User: The target is a bacterial type II toxin-antitoxin toxin of the PemK/MazF family: MLYRRGDVVLALFPNADLRTAKRRPVLIVQADNLGTGLGQTITAMITSNLARAGHPSRVFVSLATPEGQQTRLLADSVIMTDNLVTLLEVEIDRKIGTWSNMARVDAAIKYTLAIPSTGRTAKYQKKF

The starting binder is a nanobody: EVQLVESGGGLVQPGGSLTLSCAASGFTVSDRGMAWYRQAPGKKRELVAGIIDDGSTSYMDSVKGRFTISRDNAKNSVYLQMNSLRAEDTAVYYCAAAGADNPLVADYWGQGTLVTVSS

This is the structural model for those sequences.
């Protein structure tokens, strides 16, 4: 209830040294009202490293667009659906913005998790 | 203590140019994400341009090719060069900085400098 799918939030992440942490923007990708009774949510990491922005697992966030402006990120960024993390709600500092084009995120998640497109099912392959 | 002080605002004719400056203290500008925001009367504050620690820059669409964000590490300052100014560029311009632990979200703000583009 505190956060909704498509929220861009700032969360604590351990650094590689395991002694310090940084706050990082992440996108909430868990379904609203999943109903597990757990104080956690599934997120996709956001990075300013644009090297793989064109990969099908990635979604480019451009500050030139209205949807990019709504994220409140201060640089062009990438939503990484190949870097999904479940966070405790107590590890989330605050909501900073939103990403409205969740259809692109859905497509990237399906690619990353090898979830088939509608209409291309095992039925077509089961002829044999 | 982190402080950001903007200067360089003023009145300019359409098609003119102006350079905004942001003097930073309490941190090194090359270590942080830095940005310029603006707010016109009756409008929400919007991101104009950003620069991150590796020097990469990003711009809102309406200012691309006209505005340039840059930094001078020796002066610990960030600049916004504004060329080909239009009436819709009239706003209060704010310098912003990310926190030490966060590269992408503005945590600190200056008081703003007014830019008026008018005949």
């Amino acid at each position: 209830m505190l956060y909704r799918r498509g929220d861009v939030v700032l969360a604590l992440f351990p650094n590689a040294d395991l002694r310090t942490a940084k706050r990082r923007p992440v996108l909430i990708v868990q379904a609203d009202n999943l109903g597990t009774g757990l104080g956690q949510t599934i997120t996709a990491m956001i990075t300013s490293n644009l090297a793989r922005a064109g990969h099908p697992s990635r979604v480019f966030v451009s500050l030139a667009t209205p949807e990019g402006q709504q994220t409140r990120l201060l640089a062009d960024s990438v939503i990484m659906t190949d870097n999904l993390v479940t966070l405790l709600e107590v590890e989330i500092d605050r909501k900073i913005g939103t990403w409205s084009n969740m259809a692109r995120v859905d497509a990237a998640i399906k690619y990353t998790l090898a979830i088939p497109s509608t209409g291309r099912t095992a039925k077509y392959q089961k002829k044999f | 203590e982190v402080q950001l002080v903007e200067s360089g605002g003023g009145l300019v004719q359409p098609g003119g140019s102006l350079t905004l400056s942001c003097a930073a203290s309490g941190f090194t500008v090359s270590d942080r994400g830095m940005a310029w925001y603006r707010q016109a009367p009756g409008k929400k504050r919007e991101l104009v341009a950003g620069i991150i620690d590796d020097g990469s820059t990003s711009y809102m669409d309406s200012v691309k090719g006209r505005f340039t964000i840059s930094r001078d590490n020796a002066k610990n300052s960030v600049y916004l060069q504004m060329n080909s100014l239009r009436a819709e560029d009239t706003a209060v311009y704010y310098c912003a900085a990310a926190g030490a632990d966060n590269p992408l979200v503005a945590d600190y703000w200056g008081q703003g400098t007014l830019v008026t583009v008018s005949s």

Where do they meet?

Reply: The site spans target strands carrying R23, P25, R94 and I96, and loops carrying S48, L63 and L73 to D76. The nanobody's CDR3 pairs acidic residues with the two arginines and lays hydrophobic ones nearby, while CDR2 and the framework meet the loops. Numbering is sequential along each chain, not by an antibody scheme. All structures and binding effects here are model predictions, not experimental findings.

User: What does S56R do?

Reply: Binder S56, in CDR2, has no stable target contact. The variant scores above the start. Arginine hydrogen-bonds to the backbone of target S48 and D76 and rests against L50, probably bridging a gap serine cannot. Binder A35 also gains contact with target L74. This becomes the running best.

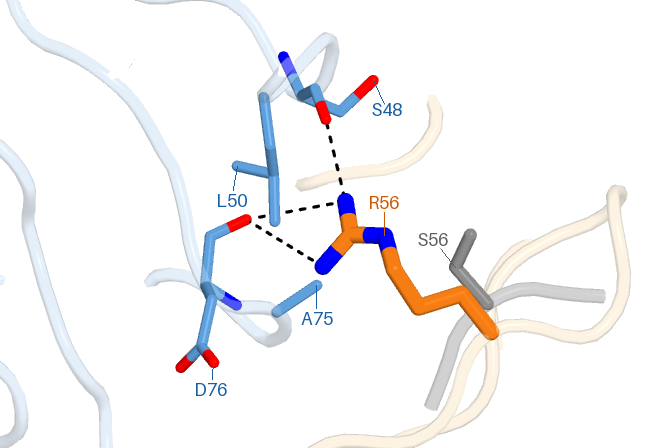
S56R near target S48, L50 and D76, with the old side chain gray, the new one orange and target residues blue. The close-ups each come from a single predicted structure, whose polar contacts are dashed; the text goes by what most predictions agree on, which may be fewer bonds.

User: What about D101G, L104F and A106L?

Reply: In CDR3, D101 forms a salt bridge with target R23, and A106 grazes L74 and R94. Binder L104 nestles among target P25, S48, L73 and A75, with a backbone hydrogen bond to L74. The variant scores far below the running best. No reliable pose emerges; lost charge pairing and added bulk may both contribute.

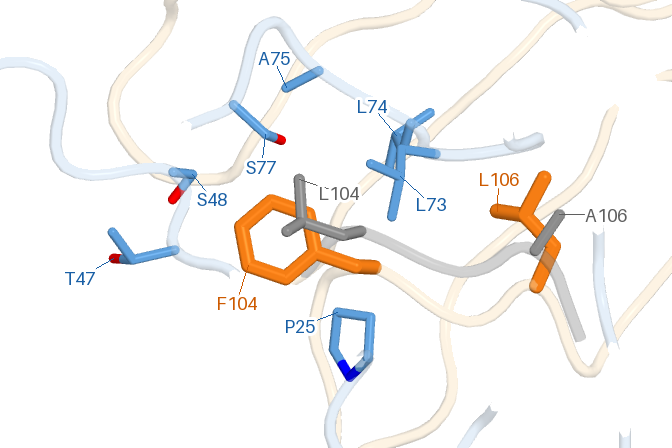
L104F and A106L near target P25, S48 and L74.

User: And G33A, R56S and L104N?

Reply: G33, in CDR1, skims target L74, R56 bonds to the target backbone, and L104 fills the patch by P25. The modelled interaction gets much weaker. Alanine reaches target L74, but serine loses arginine's bonds and asparagine keeps only the backbone bond. Both losses plausibly matter.

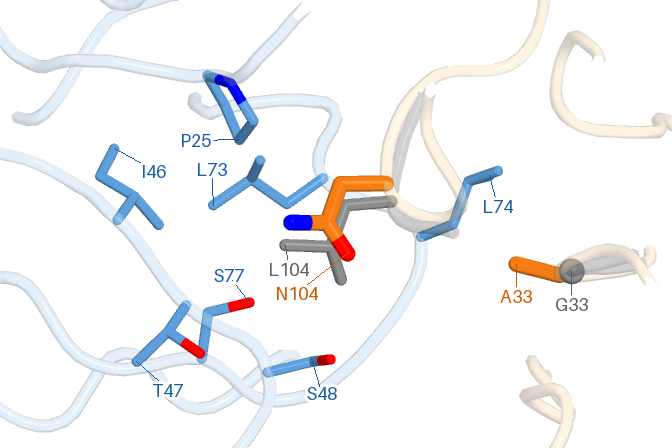
L104N and G33A near target P25, S48 and L74.

User: What does L104F do alone?

Reply: It replaces the leucine lying against target P25, S48, L73 and A75, and is predicted to be deleterious. Phenylalanine keeps the backbone bond but loses target L73 and A75, suggesting that shape matters here as well as hydrophobicity.

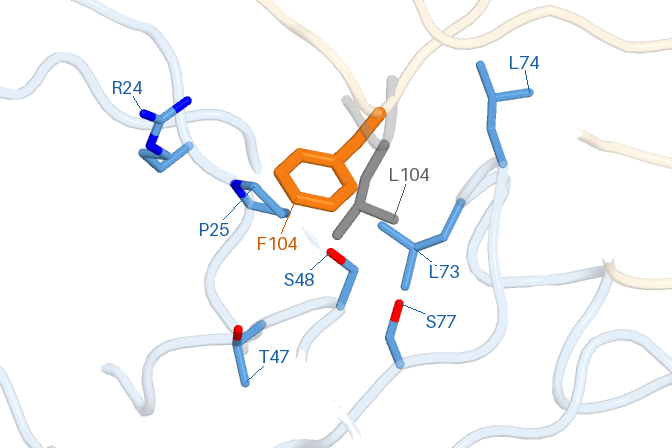
L104F near target P25, S48 and L73.

User: How about M34N, N102D and P103D?

Reply: All make only glancing contacts: CDR1's M34 with target L74, and CDR3's N102 with L10, R23 and R24 and P103 with S48 and L74. The combination is predicted to be neutral, so the running best stands. The replacements stay peripheral, and neither aspartate gains a salt bridge, which may be why.

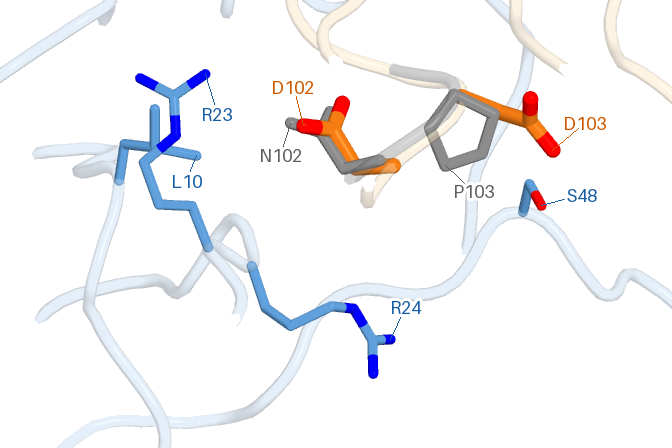
N102D and P103D near target L10, R23 and S48.

User: And N102Q with P103S?

Reply: The same two CDR3 residues brush the target around R23 and S48. This variant scores above the running best, and both mutations are kept. Glutamine settles against target L10 and R23, serine stays marginal, and binder A106's backbone bonds to target R94. Glutamine's extra reach is a plausible cause, though it is not tested alone.

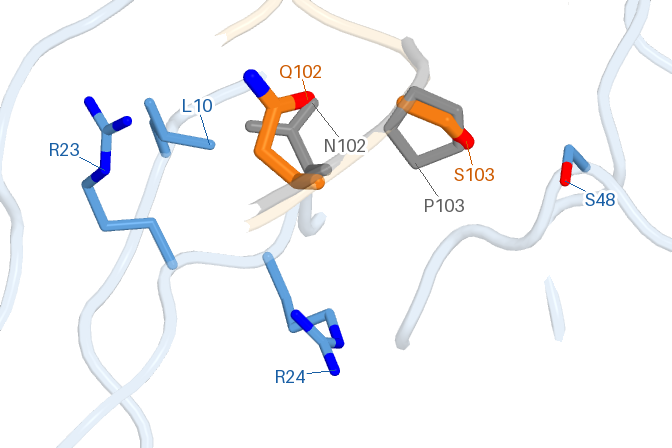
N102Q and P103S near target L10, R23 and S48.

User: What happens with G33I and L104A?

Reply: Binder G33 lies at the edge of target L74, while L104 now contacts P25, T47, S48 and A75. The pair is predicted to be strongly deleterious. The binder cannot be placed reliably; alanine may underfill the patch while isoleucine crowds L74.

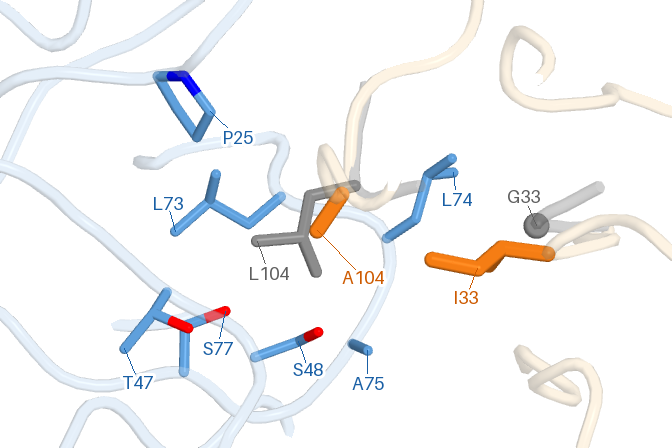
L104A and G33I near target P25, L74 and A75.

User: What about A106M?

Reply: A106, in CDR3, bonds to target R94 through its backbone. The modelled interaction becomes much weaker. Methionine keeps that bond and reaches target L74, but binder A35 loses L74, and binder Y37 and R45 lose hydrogen bonds to target R72. The added bulk may shift the binder along this loop.

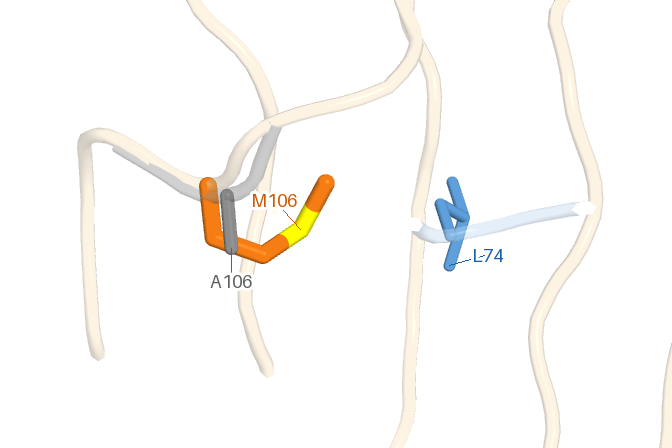
A106M beside target L74.

User: And A98S, S103N and D107E?

Reply: Within CDR3, A98 grazes target L74, S103 grazes S48 and L74, and D107 forms salt bridges with R23 and R94. The set is predicted to be beneficial and joins the running best. Asparagine hydrogen-bonds to target S48, glutamate keeps both bridges, and S98 stays marginal. Hydrogen bonds to target R72 and from binder A106 to R94 disappear. The new bond or the longer acid may outweigh those losses.

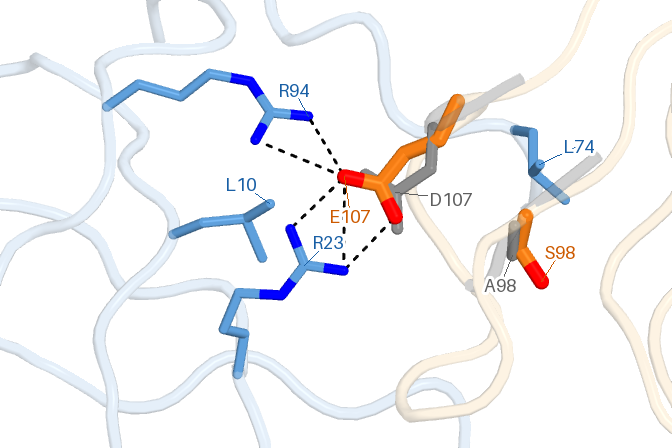
D107E and A98S near target R23, L74 and R94.

User: How does L104Y fare?

Reply: Binder L104 sits against target P25, S48 and A75. The variant scores below the running best. Tyrosine retains P25 and the backbone bond but loses the other two, so, like phenylalanine, it seems to fit poorly.

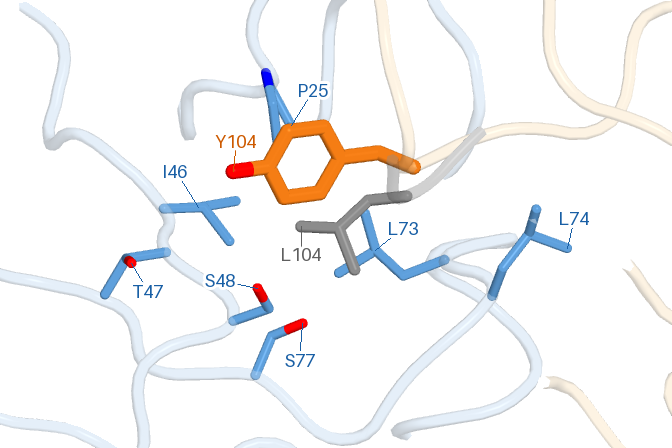
L104Y near target P25, S48 and L74.

User: What about A35L, Y59W and L104V?

Reply: CDR1's A35 touches target L74, CDR2's Y59 skims L63 and A64, and L104 occupies the P25 patch. The predicted effect is strongly deleterious. Without a dependable pose, contacts cannot explain it, though crowding at L74 and valine's shorter reach are candidates.

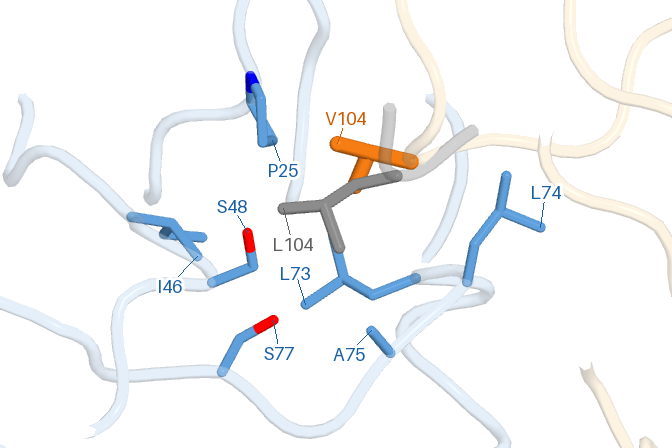
L104V near target P25, S48 and A75.

User: And G50A?

Reply: G50, in CDR2, only brushes target L74. The modelled interaction gets weaker. Alanine contacts L74, but binder A35 loses it, L47 loses target L63, and R56 loses its bond to target D76. Even one methyl group appears to displace neighbouring contacts.

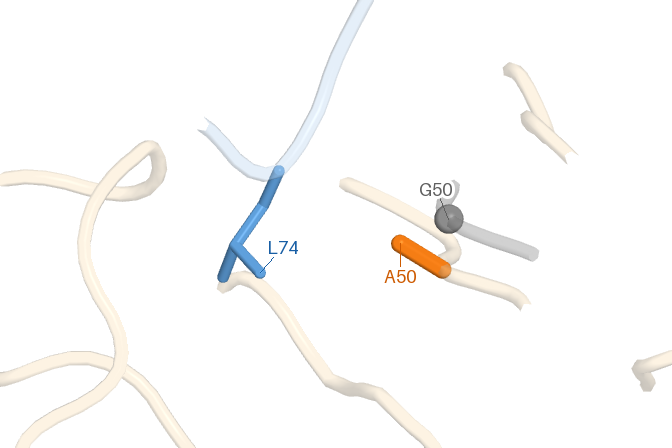
G50A beside target L74.

User: What does V105R do?

Reply: V105, in CDR3, rests on target I96. The variant scores far below the running best. Arginine contacts target L10 and I96 but brings positive charge close to R94, and binder D101 and N103 lose hydrogen bonds. Repulsion and bulk probably unsettle the loop.

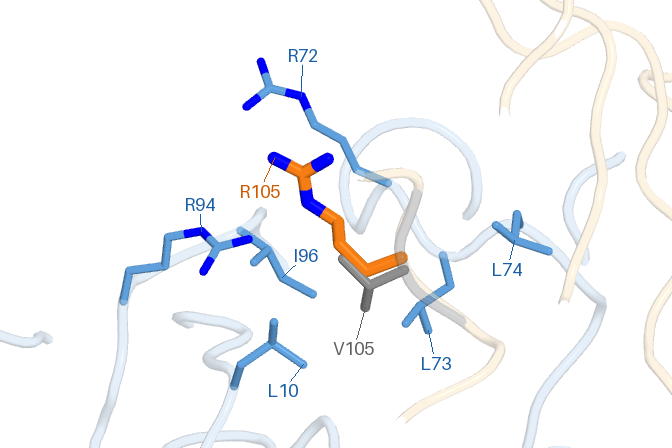
V105R near target L10, R94 and I96.

User: How about T57P, Q102S and E107D?

Reply: CDR2's T57 has no lasting contact, Q102 lies against target L10 and R23, and E107 pairs with R23 and R94. Together the mutations are predicted to be deleterious. Proline makes no steady contact and aspartate keeps both bridges, but serine only grazes its neighbours, and binder N103 loses its S48 bond. Reduced packing or proline's backbone constraint could be responsible.

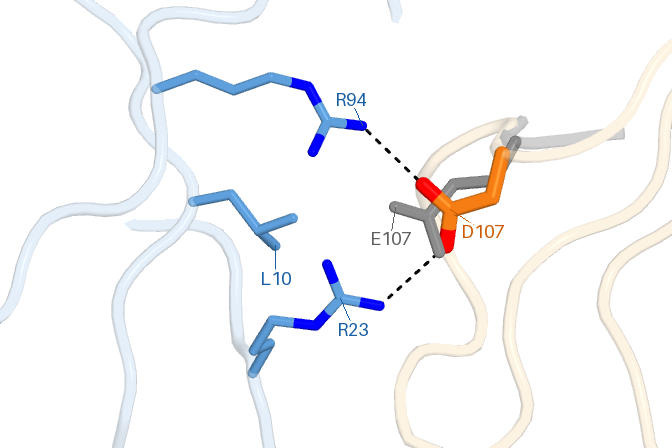
E107D near target R23 and R94.

User: And A35W with R56I?

Reply: Binder A35 touches target L74, and R56 bonds to the backbone of S48 and D76. The modelled interaction weakens sharply, leaving no trustworthy pose. Isoleucine's side chain cannot donate those hydrogen bonds, and tryptophan may be too large.

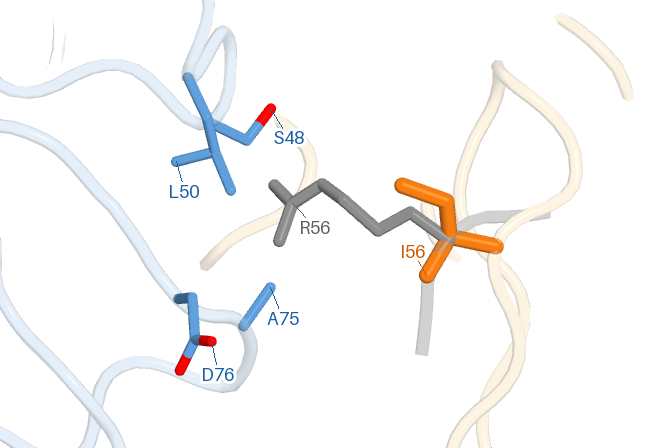
R56I near target S48, L50 and D76.

User: What about S58I?

Reply: S58, in CDR2, contacts target L63 and A75 and hydrogen-bonds to D76's backbone. The mutation is predicted to be strongly deleterious. Isoleucine keeps only L63, and framework residues L47 and D61 lose contacts with target L63, Q69 and A64. A small hydroxyl side chain probably lets this face sit close.

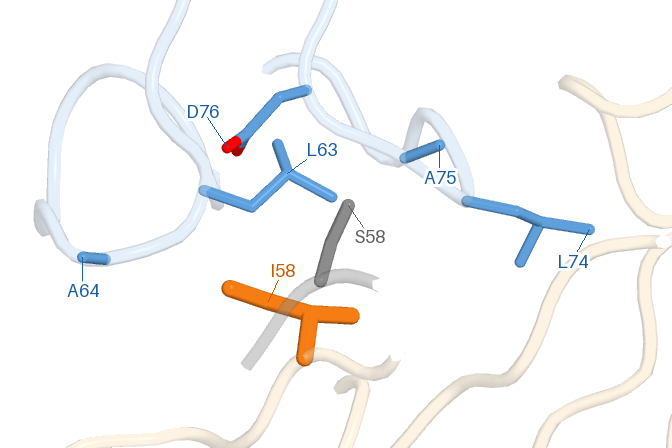
S58I near target L63, A75 and D76.

User: How do I52V, N103S and A106L fare?

Reply: CDR2's I52 skims target S48, L74 and A75, N103 bonds to S48, and A106 grazes L74. The variant scores far below the running best. Valine and leucine both meet target L74, but the S48 bond goes, and binder L47 loses target L63 and Q69. Bulk at 106 is a suspect, given A106M, but is not isolated here.

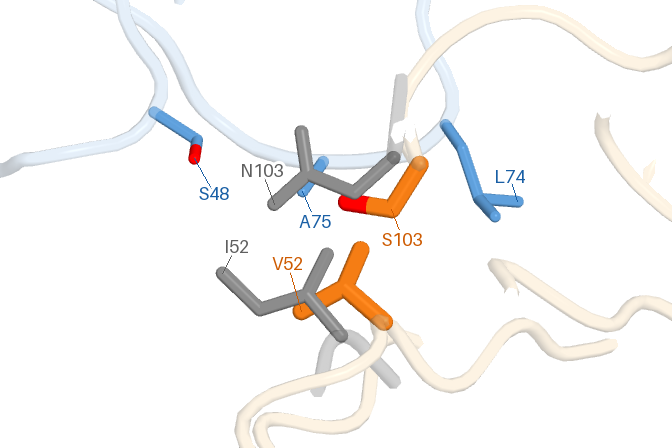
I52V and N103S near target S48, L74 and A75.

User: And I52K, Q102D and V105M?

Reply: Binder I52 lightly touches the loops around target L74, Q102 contacts L10 and R23, and V105 contacts I96. The modelled interaction is much weaker. No pose is reliable enough to show why; a charge near hydrophobic L74 or disturbed CDR3 packing might contribute.

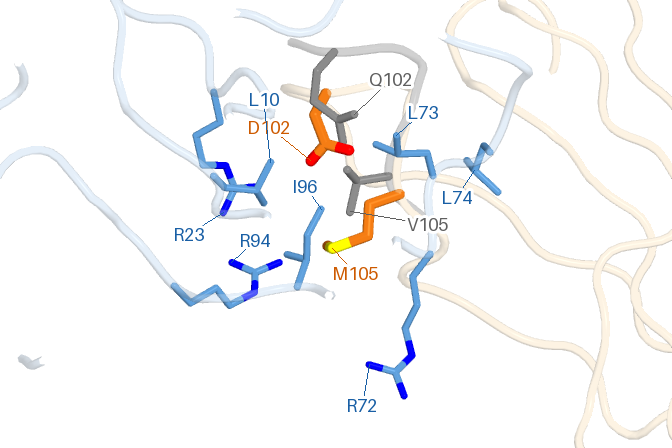
V105M and Q102D near target L10, R23 and I96.

User: Which design is best overall?

Reply: It carries S56R, A98S, N102Q, P103N and D107E, and scores far above the start, with a confidently predicted interface: EVQLVESGGGLVQPGGSLTLSCAASGFTVSDRGMAWYRQAPGKKRELVAGIIDDGRTSYMDSVKGRFTISRDNAKNSVYLQMNSLRAEDTAVYYCAASGADQNLVAEYWGQGTLVTVSS

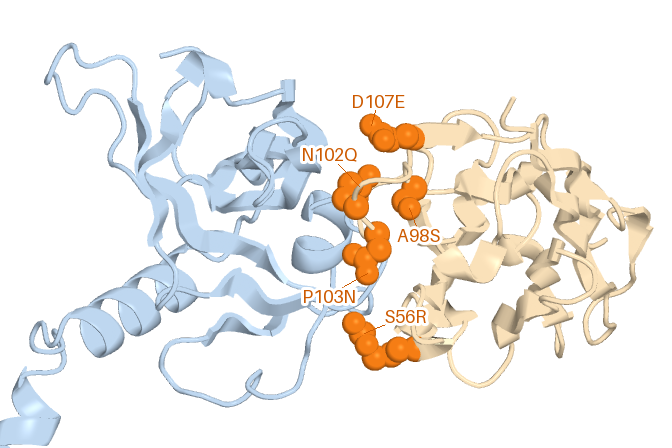
The final complex, with the target pale blue, the binder pale orange and side chains that differ from the start as orange spheres.

User: What does this target want from a binder?

Reply: In CDR3, the predictions favor leucine at 104, fitted against target P25, S48 and A75 with its backbone bonded to L74, and valine at 105 against I96. Acids at 101 and 107 complement target R23, with 107 also reaching R94. Glutamine at 102 and asparagine at 103 add packing and a hydrogen bond, though their support comes from combined mutations.

In CDR2, they favor side chains that hydrogen-bond to the target backbone: a long arginine at 56 and a small serine at 58. Framework L47 and D61 complete that face.

They disfavor aromatic rings at 104, arginine at 105 beside target R94, and extra bulk around target L74, at binder positions 50 and 106 and possibly 33 and 35. A new contact there often comes at the cost of existing ones.